Researcher: Which surface does this 77-residue minibinder cover on its target, a DOPA 4,5-dioxygenase family protein from Acidocella sp.?

Target: MDCSDITSYHAHIYFRDEAERGRARDLREQIAARFCVQMGRWHDKPVGPHAAGMYQVAFEVALFARFVPWLMLNRQDLVVFLHPNTLMPRRDHETHAVWMGDRLPLCNLEQLDEKIEPNQREVVVPNVGPGVKWP

Starting binder: MTKLEQAYEYAKKLDPEYVNFAYKVYVYLKRSGLSDDEIADVIFAAVDGDKEELKKLLNEDNFAVVLRGYEFFFLGI

Folding the sequences together gives this model.
Amino acid sequence: MDCSDITSYHAHIYFRDEAERGRARDLREQIAARFCVQMGRWHDKPVGPHAAGMYQVAFEVALFARFVPWLMLNRQDLVVFLHPNTLMPRRDHETHAVWMGDRLPLCNLEQLDEKIEPNQREVVVPNVGPGVKWP
Amino acid sequence: MTKLEQAYEYAKKLDPEYVNFAYKVYVYLKRSGLSDDEIADVIFAAVDGDKEELKKLLNEDNFAVVLRGYEFFFLGI
């Protein structure tokens, strides 16, 4: 596979107790103030494959070199699950993924498609960050 | 109030964070050439998870993008 097969990235930021929850909320605000990203919903309970509360940050390929190093330095010891989005979503969550800090279990990955069609790819639309305006 | 404003208010009443998803739907579909009224109808259906209505409102490519966005926003994939 080639780097051009990557059309976007996801970072999932986990929190496992009240202290981490507080840091995760602070980190979410810091991300939103600095980067044009597609901020996902705050999930207090495990959803999908995730074993803990988390939120997703979806971002474009061009942002990787700024955002990922910043996250490495500023994640406040929170666990981060970082993966590309390709036409192979199951592998994107397994062999293509990177963990920062601990590695958490992922459940029910067989429910993810092994391959998707190009028209099923995520289109990242930043909803936070400098210059993003709400109605 | 415009229909689009009504759709955002509907999303906000369900959950304030749903406005983030509605905003994504608007920006994508506006780029695809849909009118504000057409997008409003889509937002009403999308925040309810109404796949049958979304299929009626959208072509195949736009349906796939909106459904994928729903999955990412609501299901954490």

Modeller: Mostly loops and neighbouring strands, met by binder helices 2 and 5 and the tail. All structures and binding effects here are computed and await experimental confirmation.

Researcher: Binder Glu17 forms a salt bridge with target Arg28 and touches target Arg41 and Trp42. Does arginine in place of Glu17 improve binding?

Modeller: No, predicted binding declines sharply, with no reliable placement. A positive charge probably repels both target arginines.

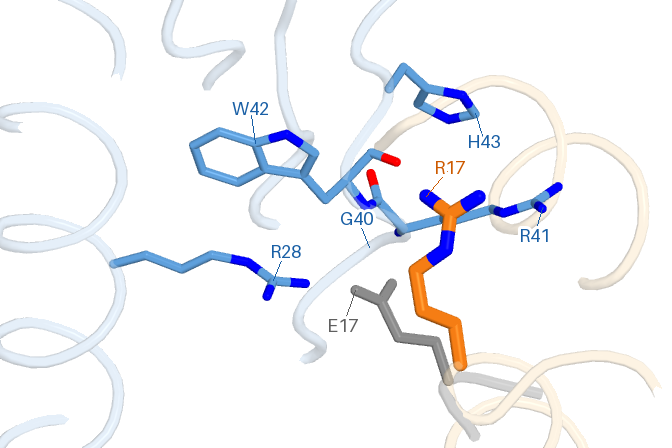
Arginine in place of Glu17, overlaid on the earlier pose near target Arg28 and Arg41, with the old side chain gray, the new orange and the target blue. Here and below, any dashes link polar atoms that lie close in one sampled model; the description keeps to bonds found in a majority of the models.

Researcher: Phe72 rests against target His10 and Glu122; Leu75 grazes target Val47. With tyrosine in place of Phe72 and asparagine in place of Leu75, does binding go down?

Modeller: Yes, predicted binding drops. Their contacts hardly change, leaving the loss unexplained.

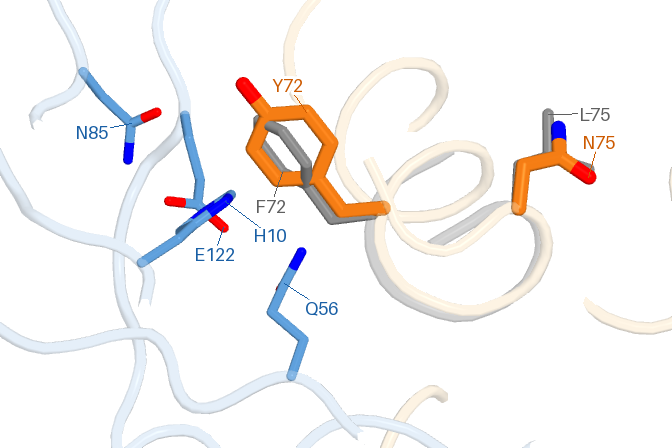
Tyrosine and asparagine in place of Phe72 and Leu75, with target His10 and Glu122.

Researcher: Val19 touches target Trp134, Val27 touches target Val125, and Glu60 grazes target Asn119. Your verdict on phenylalanine, methionine and lysine in their respective places?

Modeller: A large predicted hindrance, leaving docking uncertain. Bulkier replacements for the valines may crowd the interface.

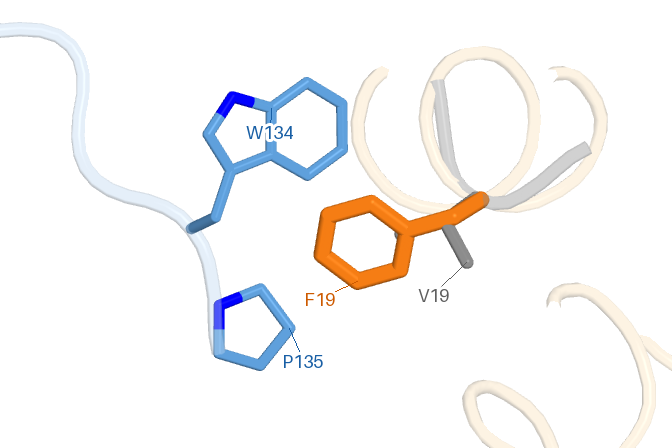
Phenylalanine in place of Val19, overlaid on the earlier pose near target Trp134.

Researcher: Arg68 hydrogen-bonds to target Gln120's backbone. Does glutamate in place of Arg68 improve binding?

Modeller: No, predicted binding declines steeply, without a dependable pose. Glutamate cannot donate that bond, which may explain it.

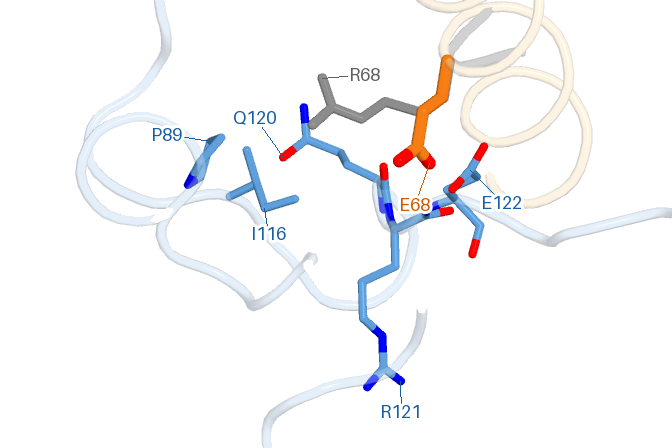
Glutamate in place of Arg68, overlaid on the earlier pose near target Gln120 and Glu122.

Researcher: Phe73 lies against target Gly40 and Arg41. With methionine in place of both Phe73 and the salt-bridging Glu17, plus tyrosine in place of Arg68, does binding fall?

Modeller: Yes, predicted binding plunges, and placement is unresolved. Losing two polar anchors may contribute.

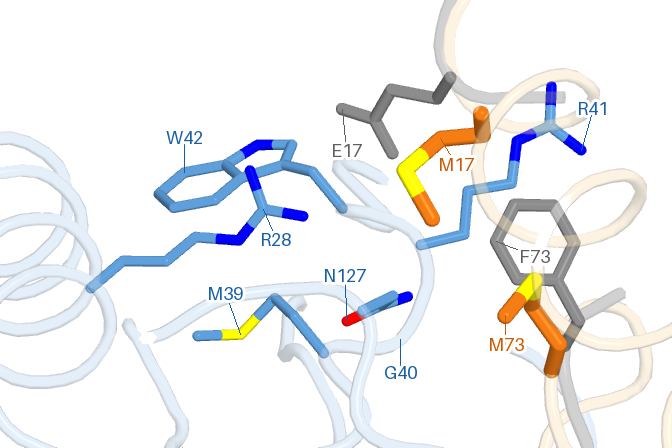
Methionines in place of Glu17 and Phe73, overlaid on the earlier pose near target Arg28 and Arg41.

Researcher: Val65 touches target Val123, and Gly76's backbone hydrogen-bonds to target His50. Do alanine in place of Val65 and methionine in place of Gly76 help or hinder?

Modeller: They greatly hinder predicted binding, with no convincing complex. Lost packing or a crowded tail could be responsible.

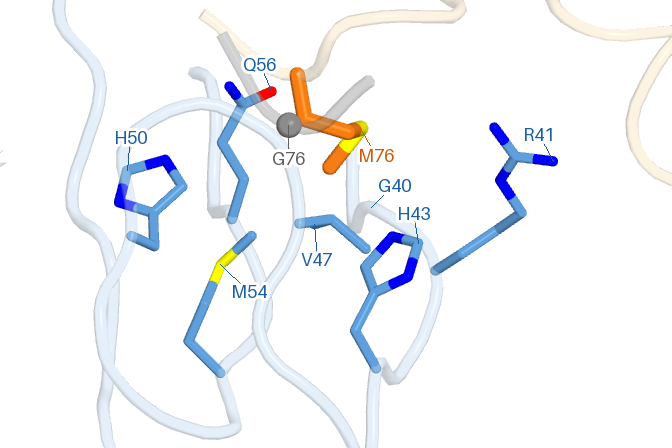
Methionine in place of Gly76, near target His50 and Met54.

Researcher: Does histidine in place of Gly76, alone, improve binding?

Modeller: No, predicted binding is far weaker and the pose doubtful. This position probably needs glycine's smallness or backbone freedom.

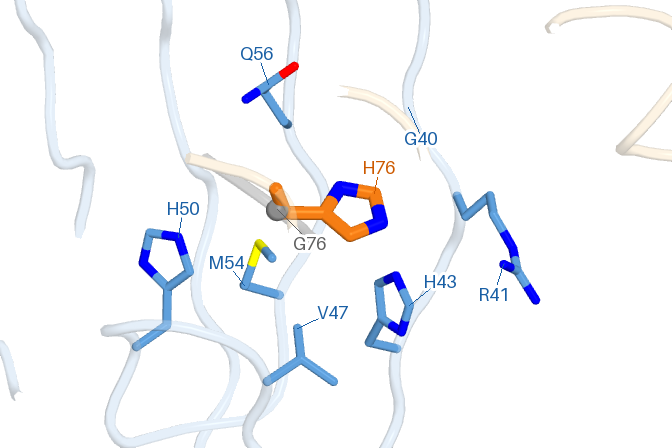
Histidine in place of Gly76, near target His50 and Met54.

Researcher: With glutamate in place of Phe72, beside target Glu122, and isoleucine in place of Gly76, does binding drop?

Modeller: Yes, heavily, in a prediction with no settled pose. Charge repulsion is plausible, though losing glycine might suffice.

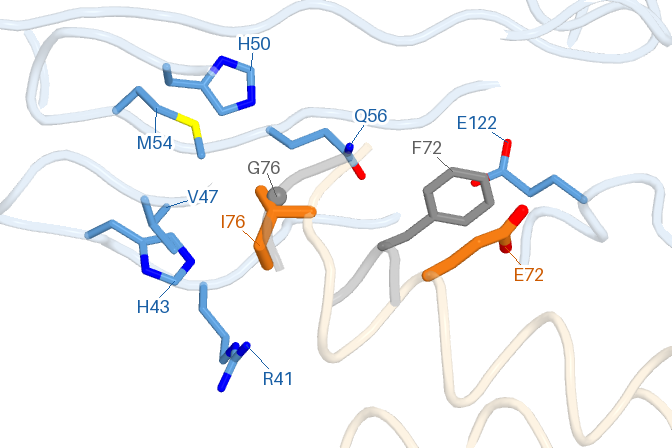
Glutamate and isoleucine in place of Phe72 and Gly76, with target His50 and Glu122.

Researcher: Phe74 only brushes target Arg41 and His43. Your verdict on glutamine in place of Phe74?

Modeller: A major predicted hindrance, with docking uncertain. Those faint contacts don't explain it.

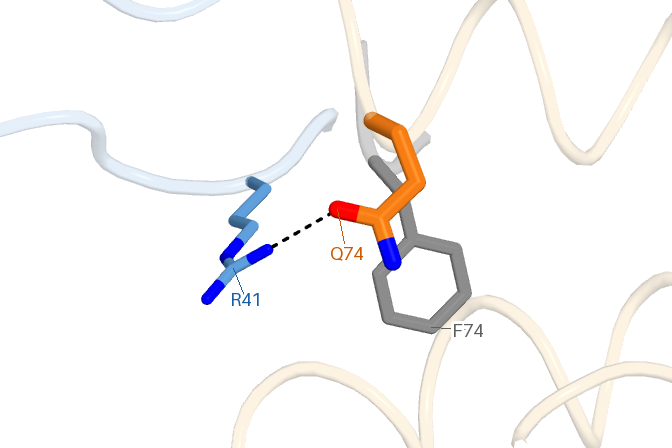
Glutamine in place of Phe74, near target Arg41.

Researcher: Tyr8 touches target Pro135. Do arginine in place of Tyr8, glutamine in place of Arg68 and isoleucine in place of Phe74 improve binding?

Modeller: No, predicted binding declines greatly, without a credible pose. Losing Arg68's hydrogen bond is one possible cause.

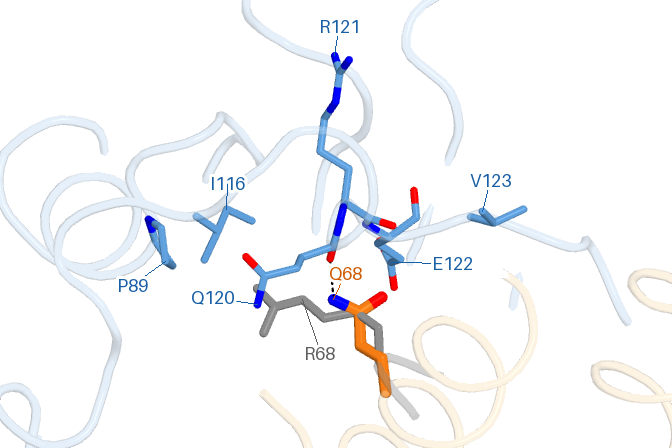
Glutamine in place of Arg68, near target Gln120 and Glu122.

Researcher: Tyr18 grazes target Arg41, Asn20 meets target Asn127 and Trp134, and Phe73 meets target Gly40. With tryptophan, alanine and leucine in their respective places, does binding fall?

Modeller: Yes, predicted binding falls steeply, and placement is unreliable. The two smaller side chains may leave gaps.

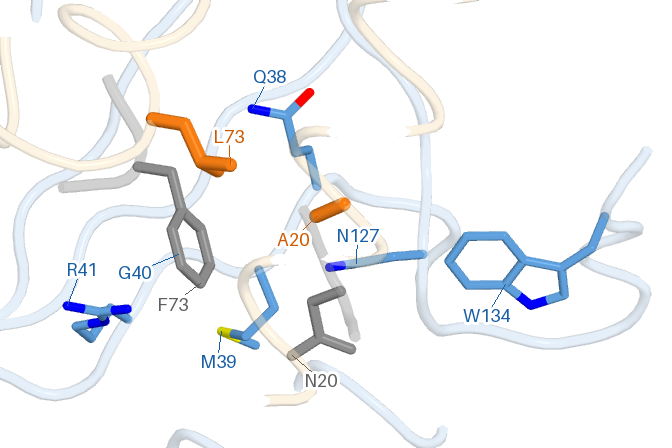
Alanine and leucine in place of Asn20 and Phe73, with target Gly40 and Asn127.

Researcher: The working design is still the original. At those same contact sites, do leucine in place of Asn20 and glutamate in place of Phe74 help or hinder?

Modeller: A large predicted help, and both are kept. Leu20 adds packing against target Met39 and a backbone hydrogen bond to target Asn127, while Glu74 forms a salt bridge with target Arg41. Hydrophobic burial and charge pairing may both contribute; this round cannot separate them.

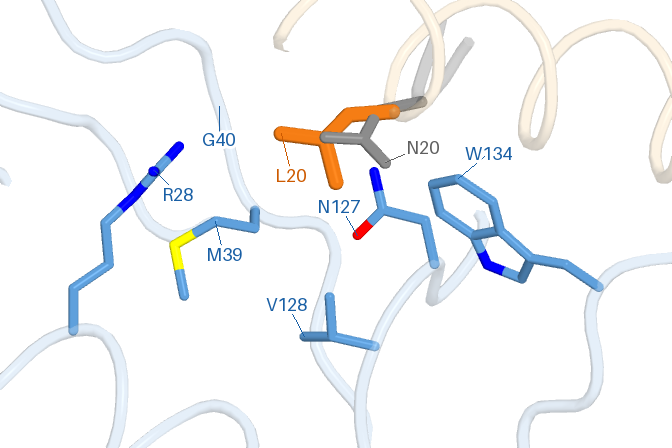
Leucine in place of Asn20, near target Met39, Asn127 and Trp134.

Researcher: Lys24 hydrogen-bonds to target Gln38 and Val123, Ser32 has no steady partner, and Ile77 touches target His10, Pro49 and Leu112. Do phenylalanine, glutamine and arginine in their respective places improve on the working design?

Modeller: Yes, predicted binding improves, and all three stay. Phe24 lies against target Gln38 and Val125, Arg77 retains target Leu112, and Gln32 remains unpartnered. Arg68 trades its bond to target Gln120 for a salt bridge with target Glu122, so the benefit may be partly indirect.

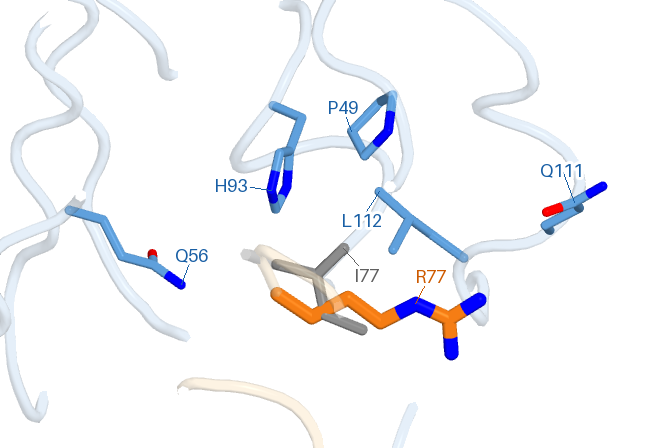
Arginine in place of Ile77, near target Pro49 and Leu112.

Researcher: Phe72 now nestles among target residues including His10, Gln38 and Gln56; Leu75 still grazes target Val47. With isoleucine in place of Phe72 and glutamine in place of Leu75, does binding drop?

Modeller: Yes, predicted binding drops sharply. Ile72 touches only target Glu122, and Phe73 loses a backbone hydrogen bond to target His43. Gln75 stays peripheral. Packing seems to be lost without polar compensation.

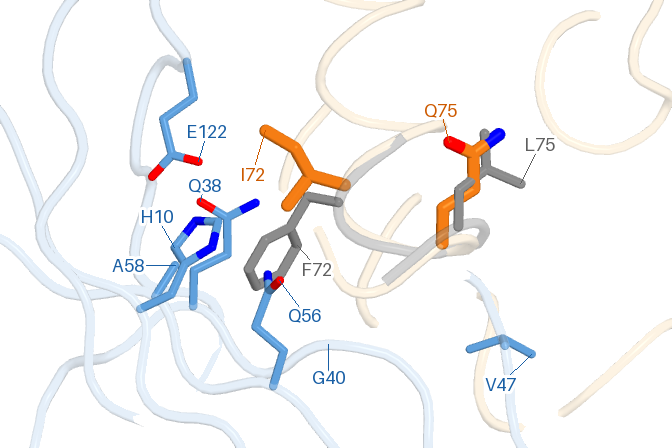
Isoleucine and glutamine in place of Phe72 and Leu75, with target Val47 and Glu122.

Researcher: Leu4 grazes target Pro135, Glu17 pairs with target Arg28, and Phe24 meets target Val125. Your verdict on tyrosine in place of both Leu4 and Phe24, with aspartate in place of Glu17?

Modeller: Neither help nor hindrance is predicted, so none is kept. Tyr4 rests on target Pro135, while Asp17 and Tyr24 preserve the old contacts, probably because charge and ring are conserved.

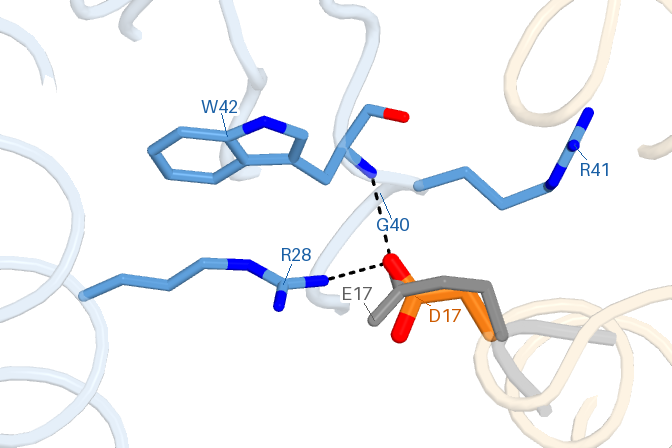
Aspartate in place of Glu17, near target Arg28 and Trp42.

Researcher: Arg68 pairs with target Glu122. Does lysine in place of Arg68 improve binding?

Modeller: No, predicted binding declines severely, with no trustworthy pose. Positive charge alone appears insufficient.

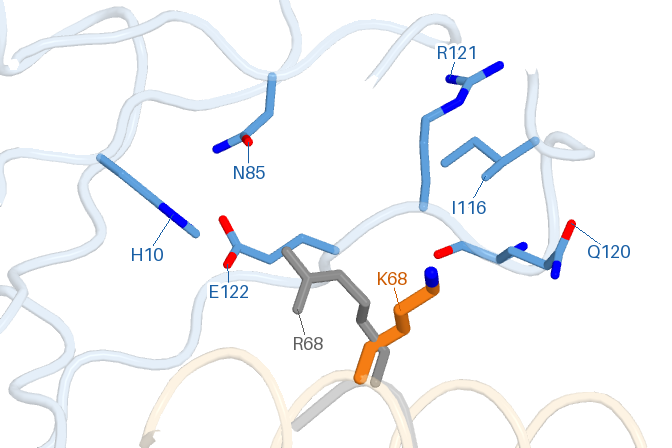
Lysine in place of Arg68, overlaid on the earlier pose near target Glu122.

Researcher: Tyr8 still touches target Pro135. With isoleucine in place of Tyr8, aspartate in place of Glu17 and tyrosine in place of the nestled Phe72, does binding fall?

Modeller: Yes, predicted binding drops. Ile8 shifts to target Trp134, Asp17 keeps its partners, and Tyr72 touches only target His10 and Glu122. Both rounds with Tyr72 lose ground, suggesting its hydroxyl fits poorly, though neither isolates it.

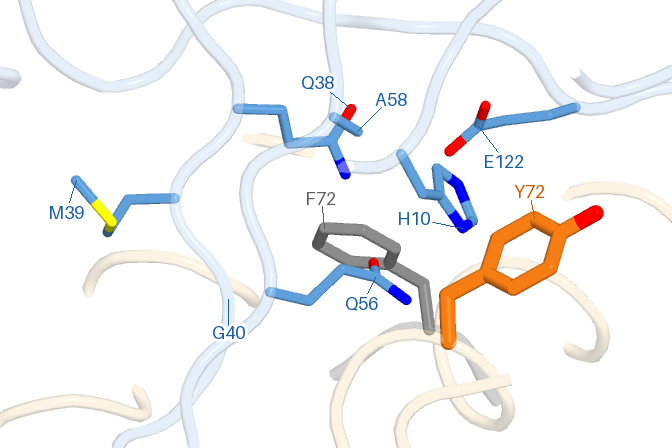
Tyrosine in place of Phe72, near target His10 and Glu122.

Researcher: Does isoleucine in place of Arg68, target Glu122's partner, help or hinder?

Modeller: A large predicted hindrance, with placement unclear. Every replacement tried here fares poorly, suggesting that arginine's reach and multiple hydrogen-bond donors matter.

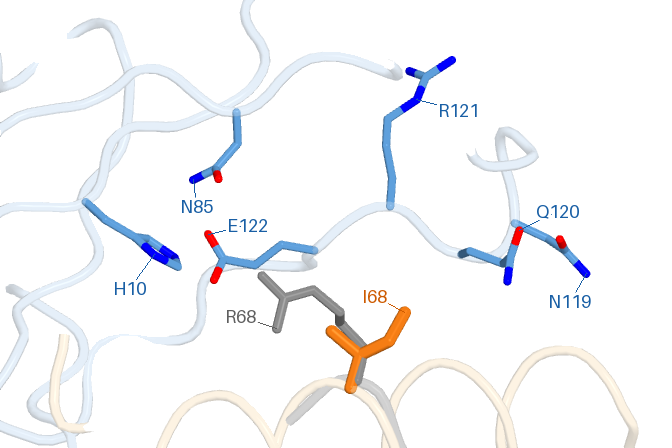
Isoleucine in place of Arg68, overlaid on the earlier pose near target Glu122.

Researcher: With asparagine in place of Phe72, whose ring lies against the target's strands, does binding go down?

Modeller: No, predicted binding goes up, and the mutation is kept. Asn72 hydrogen-bonds to target Glu122. Arg68 loses its salt bridge but regains target Gln120's backbone, Asp61 bonds to target Asn119, and Arg77's backbone bonds to target Gln56. A small, neutral donor may permit a polar network that outweighs the lost packing.

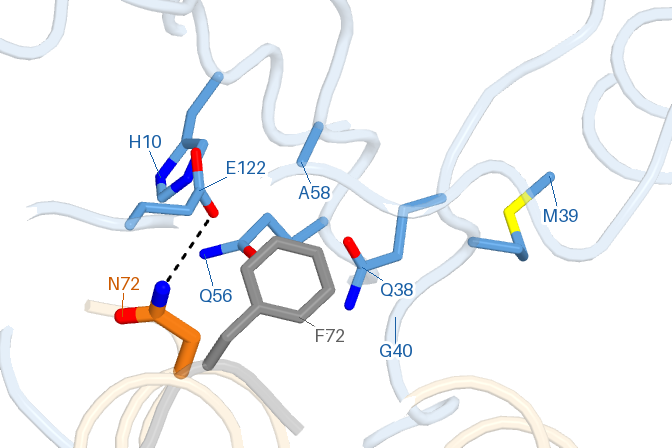
Asparagine in place of Phe72, near target Gln56 and Glu122.

Researcher: Which design is best overall?

Modeller: This one, carrying Leu20, Phe24, Gln32, Asn72, Glu74 and Arg77, is predicted to bind far better than the start, with a confidently modelled interface: MTKLEQAYEYAKKLDPEYVLFAYFVYVYLKRQGLSDDEIADVIFAAVDGDKEELKKLLNEDNFAVVLRGYENFELGR

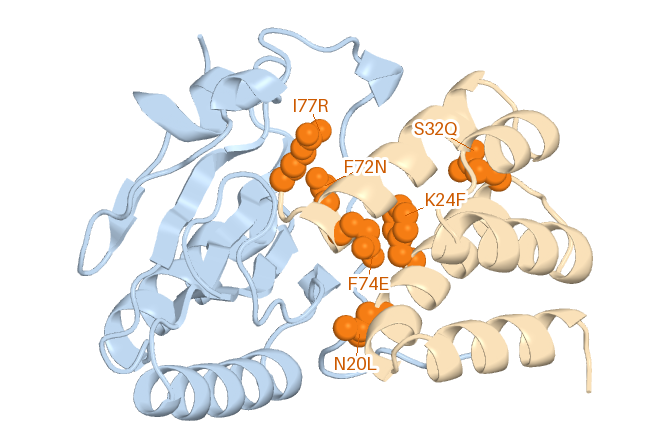
The final complex, with the target pale blue, the binder pale orange and mutated side chains as orange spheres.

Researcher: What does this target want from a binder?

Modeller: The predictions favor acidic residues at binder positions 15, 17 and 74, facing target Arg28 and Arg41. Along helix 2, they favor hydrophobic and aromatic side chains at 19, 20, 23, 24 and 27, covering target Met39, Val125 and Trp134. On helix 5, they favor Arg68 and Asn72 as hydrogen-bond donors to target Gln120 and Glu122, with Phe73 against target Gly40 and Arg41. They argue against a positive charge at binder position 17, replacing Arg68, or adding bulk at Gly76, where the tail meets the target through its backbone.